Minibinder design against a Bacillota phosphoesterase

The target is a phosphoesterase from Bacillota, possibly a single domain of a larger protein.

Target sequence: MKVLIVSDTHGKENTLDEVLLRETPFDVLIHCGDVEGQEDYLEAALDCPAYIVAGNNDFFSDLDRELEIDLAGTKVLITHGHNYGVSLDPAELIDEAASRGISVVFFGHTHKPVILRRGNITAVNPGSLSYPRQEGRTPSYAVLDIDRQGKFHFKIKYMTA

Starting binder, 87 residues: NIFIRKLRRLIKRLQRFIELLREAIEEEEEYEEEAEGEEEVEEDEEDEDGEMTREERRERRRRIRRLIRRLERAIRIARIALYLHHQ

A model of the two together, with the target as the first chain:
């Protein structure tokens, strides 16, 4: 099973569409927020489920602020993360996941890609396809491969020129 | 009127994605035809990067073509909705 994870696209079209093409085929899309009106497009453009949460710039949308989903038997939390102070430290978000018995968390907001492992919890931020803030400022996203044994393999990928 | 604007914008965005998908297929097929005409290539041989075999690339293109047909149907449905809204 292949999962494409993107975030903080802020309504910009070109890089998102290039990633959709580049990573086709995939089985699930996750968008960690600040989608800013692209949700209907993503649902129409994809032949697979799309799980999209509201970010801080999606205030007037009908999107859920958080989702808990099942990926191949594993419970996963999806949140933009702005309500957990992730700009300073993801610790509150990780603690919240732990309190729910959740081992995998996808978040956004910071525009900086990261894979963090603390205890049995993995927290992944794909960064931003539109407004990257890490050094080099290259658009980024994440891919999750779930193998036949059900093991999760996370990778940050970049849209290099 | 907001409904009409949103639906027209969605149609245009989907059309651009279809164009992107078609261009990628055509570009890849043209490249493979040039390589085939120069030297024979085994279908199951992986690229130097170990990413995809020739047969895997063909299967990907078939899935992209199915996606294009799905998107074209979605556009037709959206255009019918626009027509009925003007009734």
């Amino acid at each position: 099973m292949k999962v494409l994870i993107v975030s903080d696209t802020h309504g910009k079209e070109n890089t998102l569409d290039e990633v959709l093409l580049r990573e086709t085929p995939f089985d699930v899309l996750i968008h960690c927020g600040d989608v800013e009106g692209q949700e209907d497009y993503l649902e129409a453009a994809l032949d697979c489920p799309a799980y999209i949460v509201a970010g801080n710039n999606d205030f007037f949308s009908d999107l859920d602020r958080e989702l808990e989903i099942d990926l191949a038997g594993t419970k996963v939390l999806i949140t933009h993360g702005h309500n957990y102070g992730v700009s300073l430290d993801p610790a509150e978000l990780i603690d919240e996941a732990a309190s729910r018995g959740i081992s995998v968390v996808f978040f956004g907001h910071t525009h900086k890609p990261v894979i963090l492992r603390r205890g049995n919890i993995t927290a992944v931020n794909p960064g931003s396809l539109s407004y990257p803030r890490q050094e080099g400022r290259t658009p980024s996203y994440a891919v999750l491969d779930i193998d036949r044994q059900g093991k999760f393999h996370f990778k940050i990928k970049y849209m290099t020129a | 009127n907001i409904f009409i604007r949103k639906l027209r914008r969605l149609i245009k965005r989907l059309q651009r994605f279809i164009e992107l998908l078609r261009e990628a297929i055509e570009e890849e097929e043209e490249y493979e035809e040039e390589a085939e005409g120069e030297e024979e290539v085994e279908e199951d041989e992986e690229d130097e990067d170990g990413e995809m075999t020739r047969e895997e690339r063909r299967e990907r293109r078939r899935r992209i073509r199915r996606l294009i047909r799905r998107l074209e149907r979605a556009i037709r449905i959206a255009r019918i909705a626009l027509y009925l809204h003007h009734q």

The site on the target is mostly helical. It combines acidic residues (Glu13, Asp17, Glu43) with hydrophobic ones (Leu20, Leu21, Tyr41, Ala44, Ala45) and takes in loop residues Thr24, Pro25, Leu46 and Asp47. The binder meets it with two helices. All structures and changes in binding described here come from computation, with nothing measured. Each step mutates the template, meaning the best design so far, and is compared with it.

1. R63G is predicted to make the binder hold the target more tightly. In the second helix, Arg63 lies against target Pro25, hydrogen-bonds to the Phe26 backbone and forms a salt bridge with Asp47. Glycine gives these up, but binder Arg66 takes over the salt bridge, Arg60 gains a hydrogen bond to the target's Arg22 backbone, and Ile64 reaches target Leu21. Removing the side chain may let the helix settle against the loop. R63G joins the template.

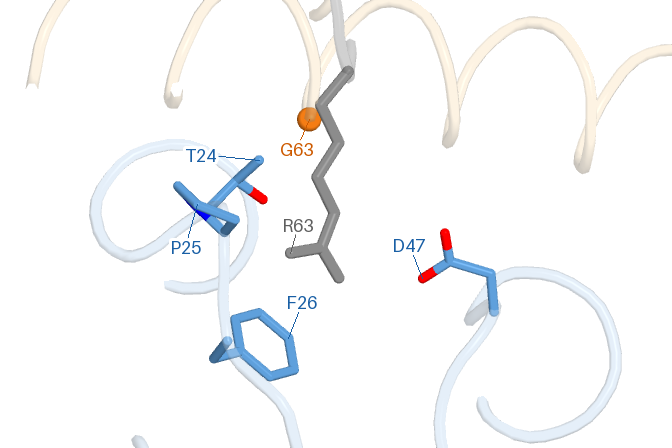
R63G beside target Thr24, Pro25, Phe26 and Asp47, with the old side chain in gray, the new in orange and target residues in blue. Here and below, any dashes link polar atoms that lie close in one sampled model; the text follows the consensus of the predictions, so the two can differ.

2. Should A24Y be made, recognition of the target is expected to deteriorate. Alanine and tyrosine both touch target Leu21 from the first helix, so the large ring finds no new partner. Binder Arg66 loses its salt bridge and Leu67 leaves target Thr24, which suggests that the bulk displaces the second helix. Ala24 stays.

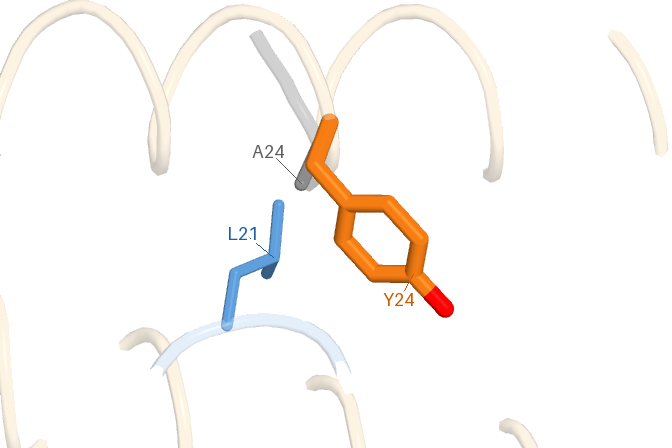
A24Y beside target Leu21.

3. The L67I variant's engagement with the target likely fades sharply. Leu67, in the second helix, rests on target Thr24, whereas isoleucine only grazes Thr24, Ala45 and Asp47. Binder Arg60 also loses its bond to the target's Arg22 backbone, though some contacts appear elsewhere. Branching next to the backbone probably makes isoleucine the wrong shape here, and Leu67 stays.

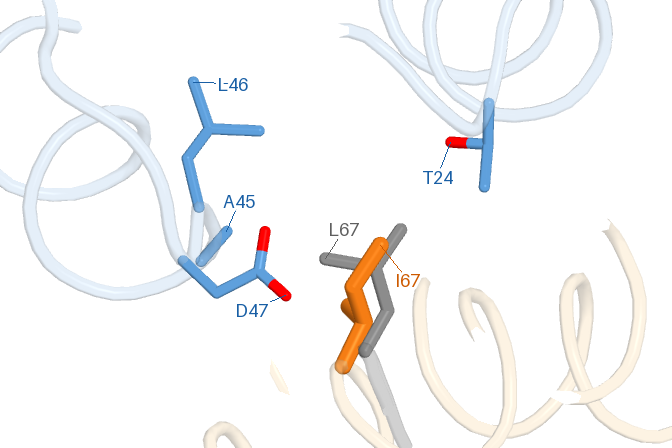
L67I with target Thr24, Ala45, Leu46 and Asp47.

4. Given F17Y, the variant is expected to fall short of the template in binding. Phe17, in the first helix, sits among target Asp17, Leu20 and Tyr41. Tyrosine keeps these contacts and adds Ala45, but the contacts that Arg60, Ile64 and Arg66 gained in step 1 disappear. The hydroxyl may fit poorly in this partly hydrophobic space and shift the binder. Phe17 stays.

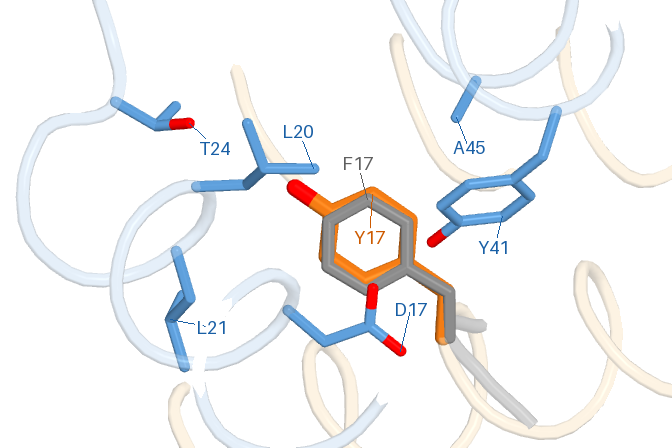
F17Y among target Asp17, Leu20, Leu21, Thr24, Tyr41 and Ala45.

5. With R13V, the modelled complex seems far more loosely bound. Arg13, in the first helix, forms salt bridges with target Glu13 and Asp17 and lies along Tyr41. The valine variant yields no reliable binding arrangement, plausibly because a short, uncharged side chain cannot pair with these acids. Arg13 stays.

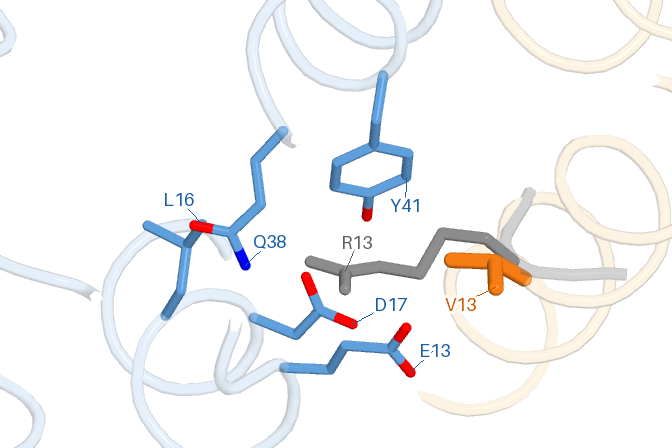
R13V laid onto the template's pose, near target Glu13, Asp17 and Tyr41.

6. With L84I, the binder is predicted to hold the target about as well as the template does. Position 84 is near the end of the second helix, and neither side chain makes lasting contact with the target, which probably explains the tolerance. The mutation is not carried forward.

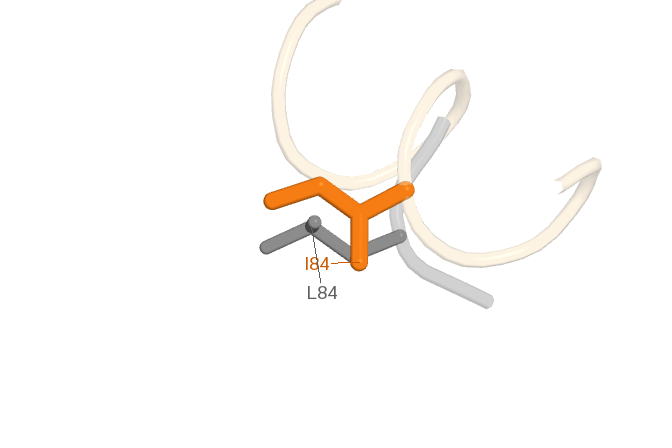
L84I, with no target residue close enough to draw.

7. Should I64F be made, predicted recognition deteriorates greatly. Ile64, in the second helix, touches target Leu21, and phenylalanine reaches Thr24 as well. However, binder Arg60 loses its hydrogen bonds to the target backbone at Leu21 and Arg22, and binder Leu20 comes away from target Leu21. The ring may wedge the surfaces apart. Ile64 stays.

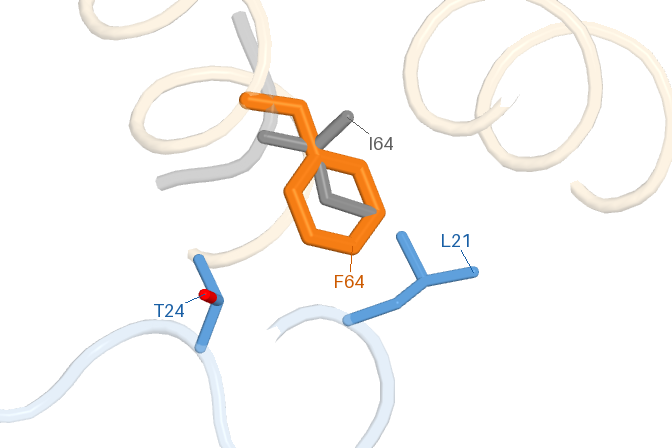
I64F beside target Leu21 and Thr24.

8. The L21R variant's engagement with the target is predicted to drop steeply. Binder Leu21, in the first helix, forms part of a hydrophobic cluster around the target's own Leu21. With arginine, no dependable complex emerges. A charge probably disrupts this cluster, and nearby target Arg22 may repel it. The leucine stays.

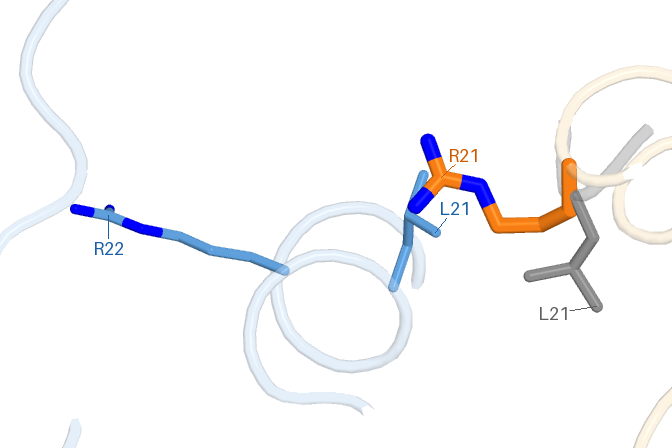
L21R laid onto the template's pose, near target Leu21 and Arg22.

9. Given F17I, the variant is expected to fall far short of the template in binding. Its position on the target is uncertain, so no contacts can be assigned. Isoleucine is hydrophobic but presumably cannot span target Asp17, Leu20 and Tyr41 as a flat ring does. The smaller loss with tyrosine fits this reading. Phe17 stays.

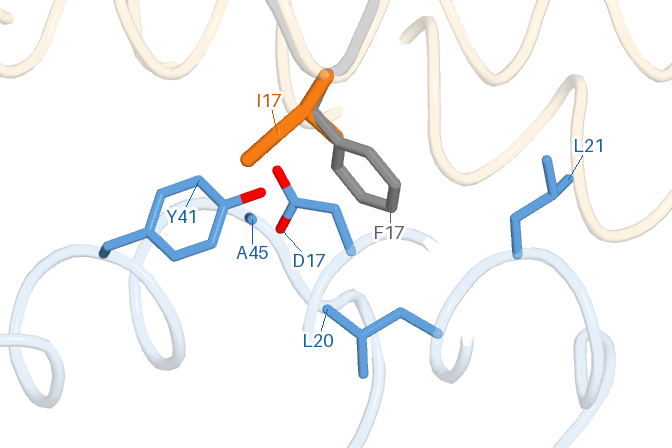
F17I laid onto the template's pose, among target Asp17, Leu20, Leu21, Tyr41 and Ala45.

10. With R13N, the computed complex seems much more loosely bound. Asparagine still touches target Glu13 and Tyr41 and hydrogen-bonds to Glu13, but the salt bridges to Glu13 and Asp17 are gone. Binder Arg70 also replaces Arg66 as the partner of target Asp47. A neutral hydrogen bond appears to be a poor substitute for charge pairing, and Arg13 stays.

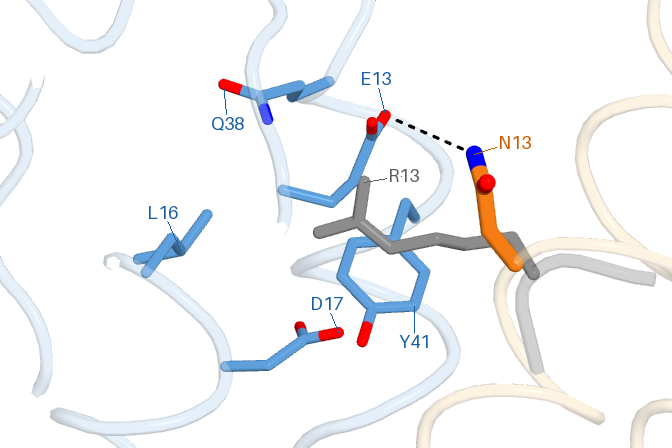
R13N near target Glu13, Asp17 and Tyr41.

11. R66F is predicted to loosen the binder's hold on the target. Arg66, in the second helix, forms a salt bridge with target Asp47, which the uncharged ring only brushes. Binder Ile64 and Leu67 lose their contacts with target Leu21 and Thr24, so the bridge may help hold this helix in place. Arg66 stays.

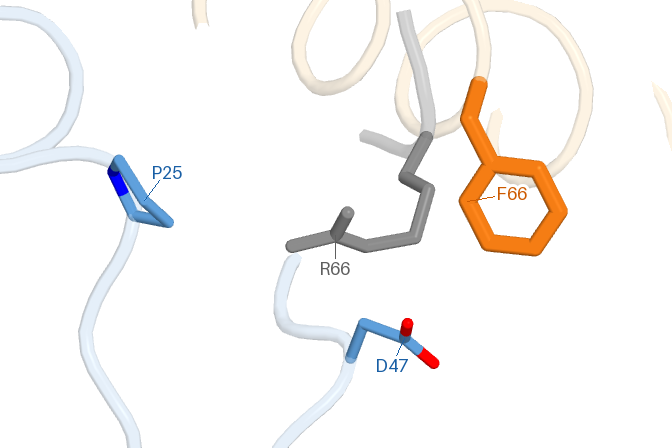
R66F near target Pro25 and Asp47.

12. Should R13E be made, recognition of the target is expected to deteriorate severely. No credible docked arrangement is found. Glutamate puts a negative charge where arginine pairs with target Glu13 and Asp17, probably turning attraction into repulsion. Like valine and asparagine, it lacks arginine's charge and reach. Arg13 stays.

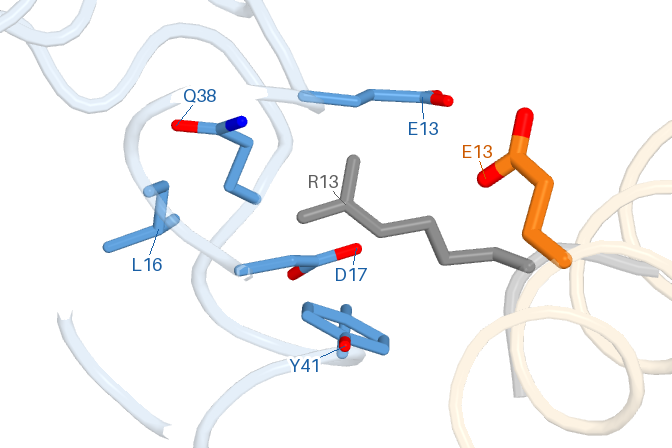
R13E laid onto the template's pose, near target Glu13, Asp17 and Tyr41.

13. The R60N variant's engagement with the target likely falls off sharply. Arg60, in the second helix, touches target Leu21 and hydrogen-bonds to the backbone of Leu21, Arg22 and Thr24, where a target helix runs into a loop. The asparagine variant cannot be placed with any certainty. Its small amide can donate hydrogen bonds but may not reach this backbone. The template is unchanged.

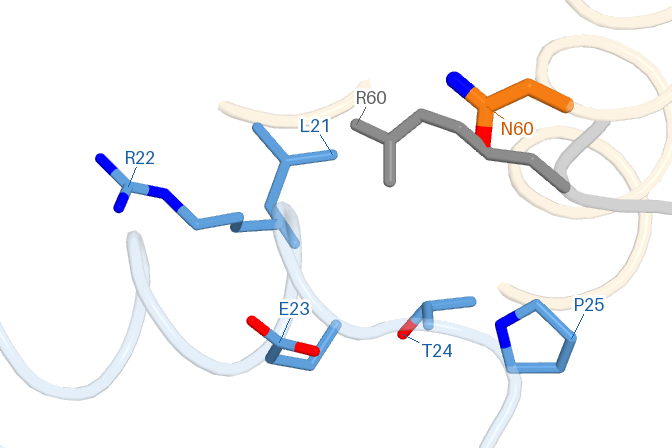
R60N laid onto the template's pose, beside target Leu21 through Pro25.

14. Given R66K, the variant is expected to bind less well than the template. Lysine keeps the positive charge, yet hardly meets target Asp47 and forms no salt bridge. Binder Arg60 and Leu67 also lose their contacts with target Thr24. Taken with R66F, this suggests that arginine's reach and broad guanidinium group matter as well as its charge. Arg66 stays.

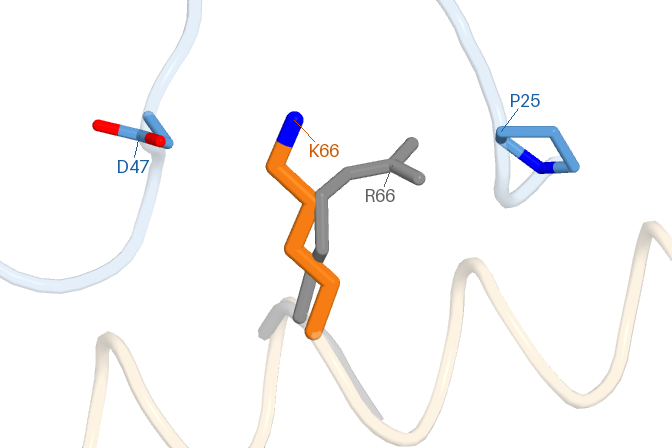
R66K near target Pro25 and Asp47.

15. With R60H, the modelled complex seems far more tightly bound. Histidine keeps only the Leu21 bond among arginine's hydrogen bonds to the target backbone, and it lies against Thr24. Elsewhere, binder Arg13 gains a hydrogen bond to target Tyr41, Glu59 meets Pro25, and Ala74 meets Ala44. The ring may offer reach and surface that asparagine lacks while seating the binder more snugly than arginine does. R60H joins the template.

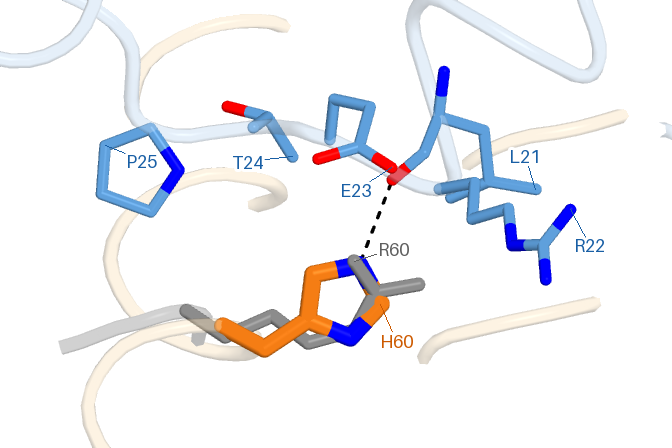
R60H beside target Leu21 through Pro25.

16. I64L is predicted to weaken the binder's hold on the target. Leucine keeps isoleucine's contact with target Leu21 and adds Thr24, but binder His60 and Leu67 come off Thr24, and Glu59 leaves Pro25. As with phenylalanine, reaching toward Thr24 from this position seems to disturb the neighbors. Ile64 stays.

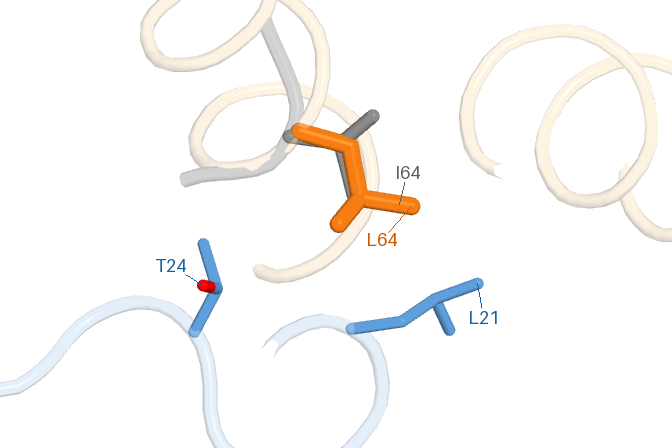
I64L beside target Leu21 and Thr24.

The best design overall carries R63G and R60H. It is predicted to bind far better than the starting binder, and its interface is modelled with confidence.

Final binder: NIFIRKLRRLIKRLQRFIELLREAIEEEEEYEEEAEGEEEVEEDEEDEDGEMTREERREHRRGIRRLIRRLERAIRIARIALYLHHQ

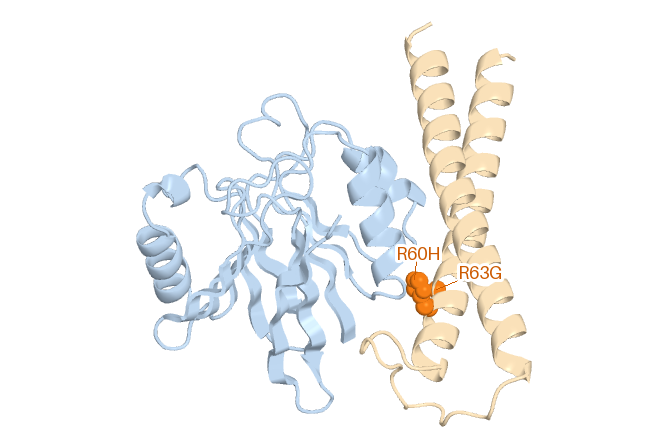
The whole final complex, with the target in pale blue, the binder in pale orange and the residues that differ from the start as orange spheres.

On the binder's first helix, the predictions favor a long, positive arginine at 13 for target Glu13 and Asp17, a plain aromatic phenylalanine at 17 between target Leu20 and Tyr41, and leucine at 21 with a small alanine at 24 against target Leu21. Binder Leu10, Leu14, Arg16 and Leu20 also make contact, though they are not varied here.

On the second helix, they favor a close fit to the target's loop: histidine at 60, bonded to the Leu21 backbone, and glycine at 63, whose own backbone hydrogen-bonds to Thr24 in the final model. Isoleucine suits 64, arginine at 66 pairs with target Asp47, and leucine at 67 rests on target Thr24. Binder Arg70, also untested, bonds to the target backbone at Glu43, Ala44 and Leu46.

The predictions argue against losing the charge at binder position 13, adding one at 21, placing large rings at 24 or 64, and using asparagine at 60. Even conservative swaps at 17, 64, 66 and 67 lower predicted binding, so shape appears to matter as much as chemical class, and a new contact is worth little if it costs the neighboring ones.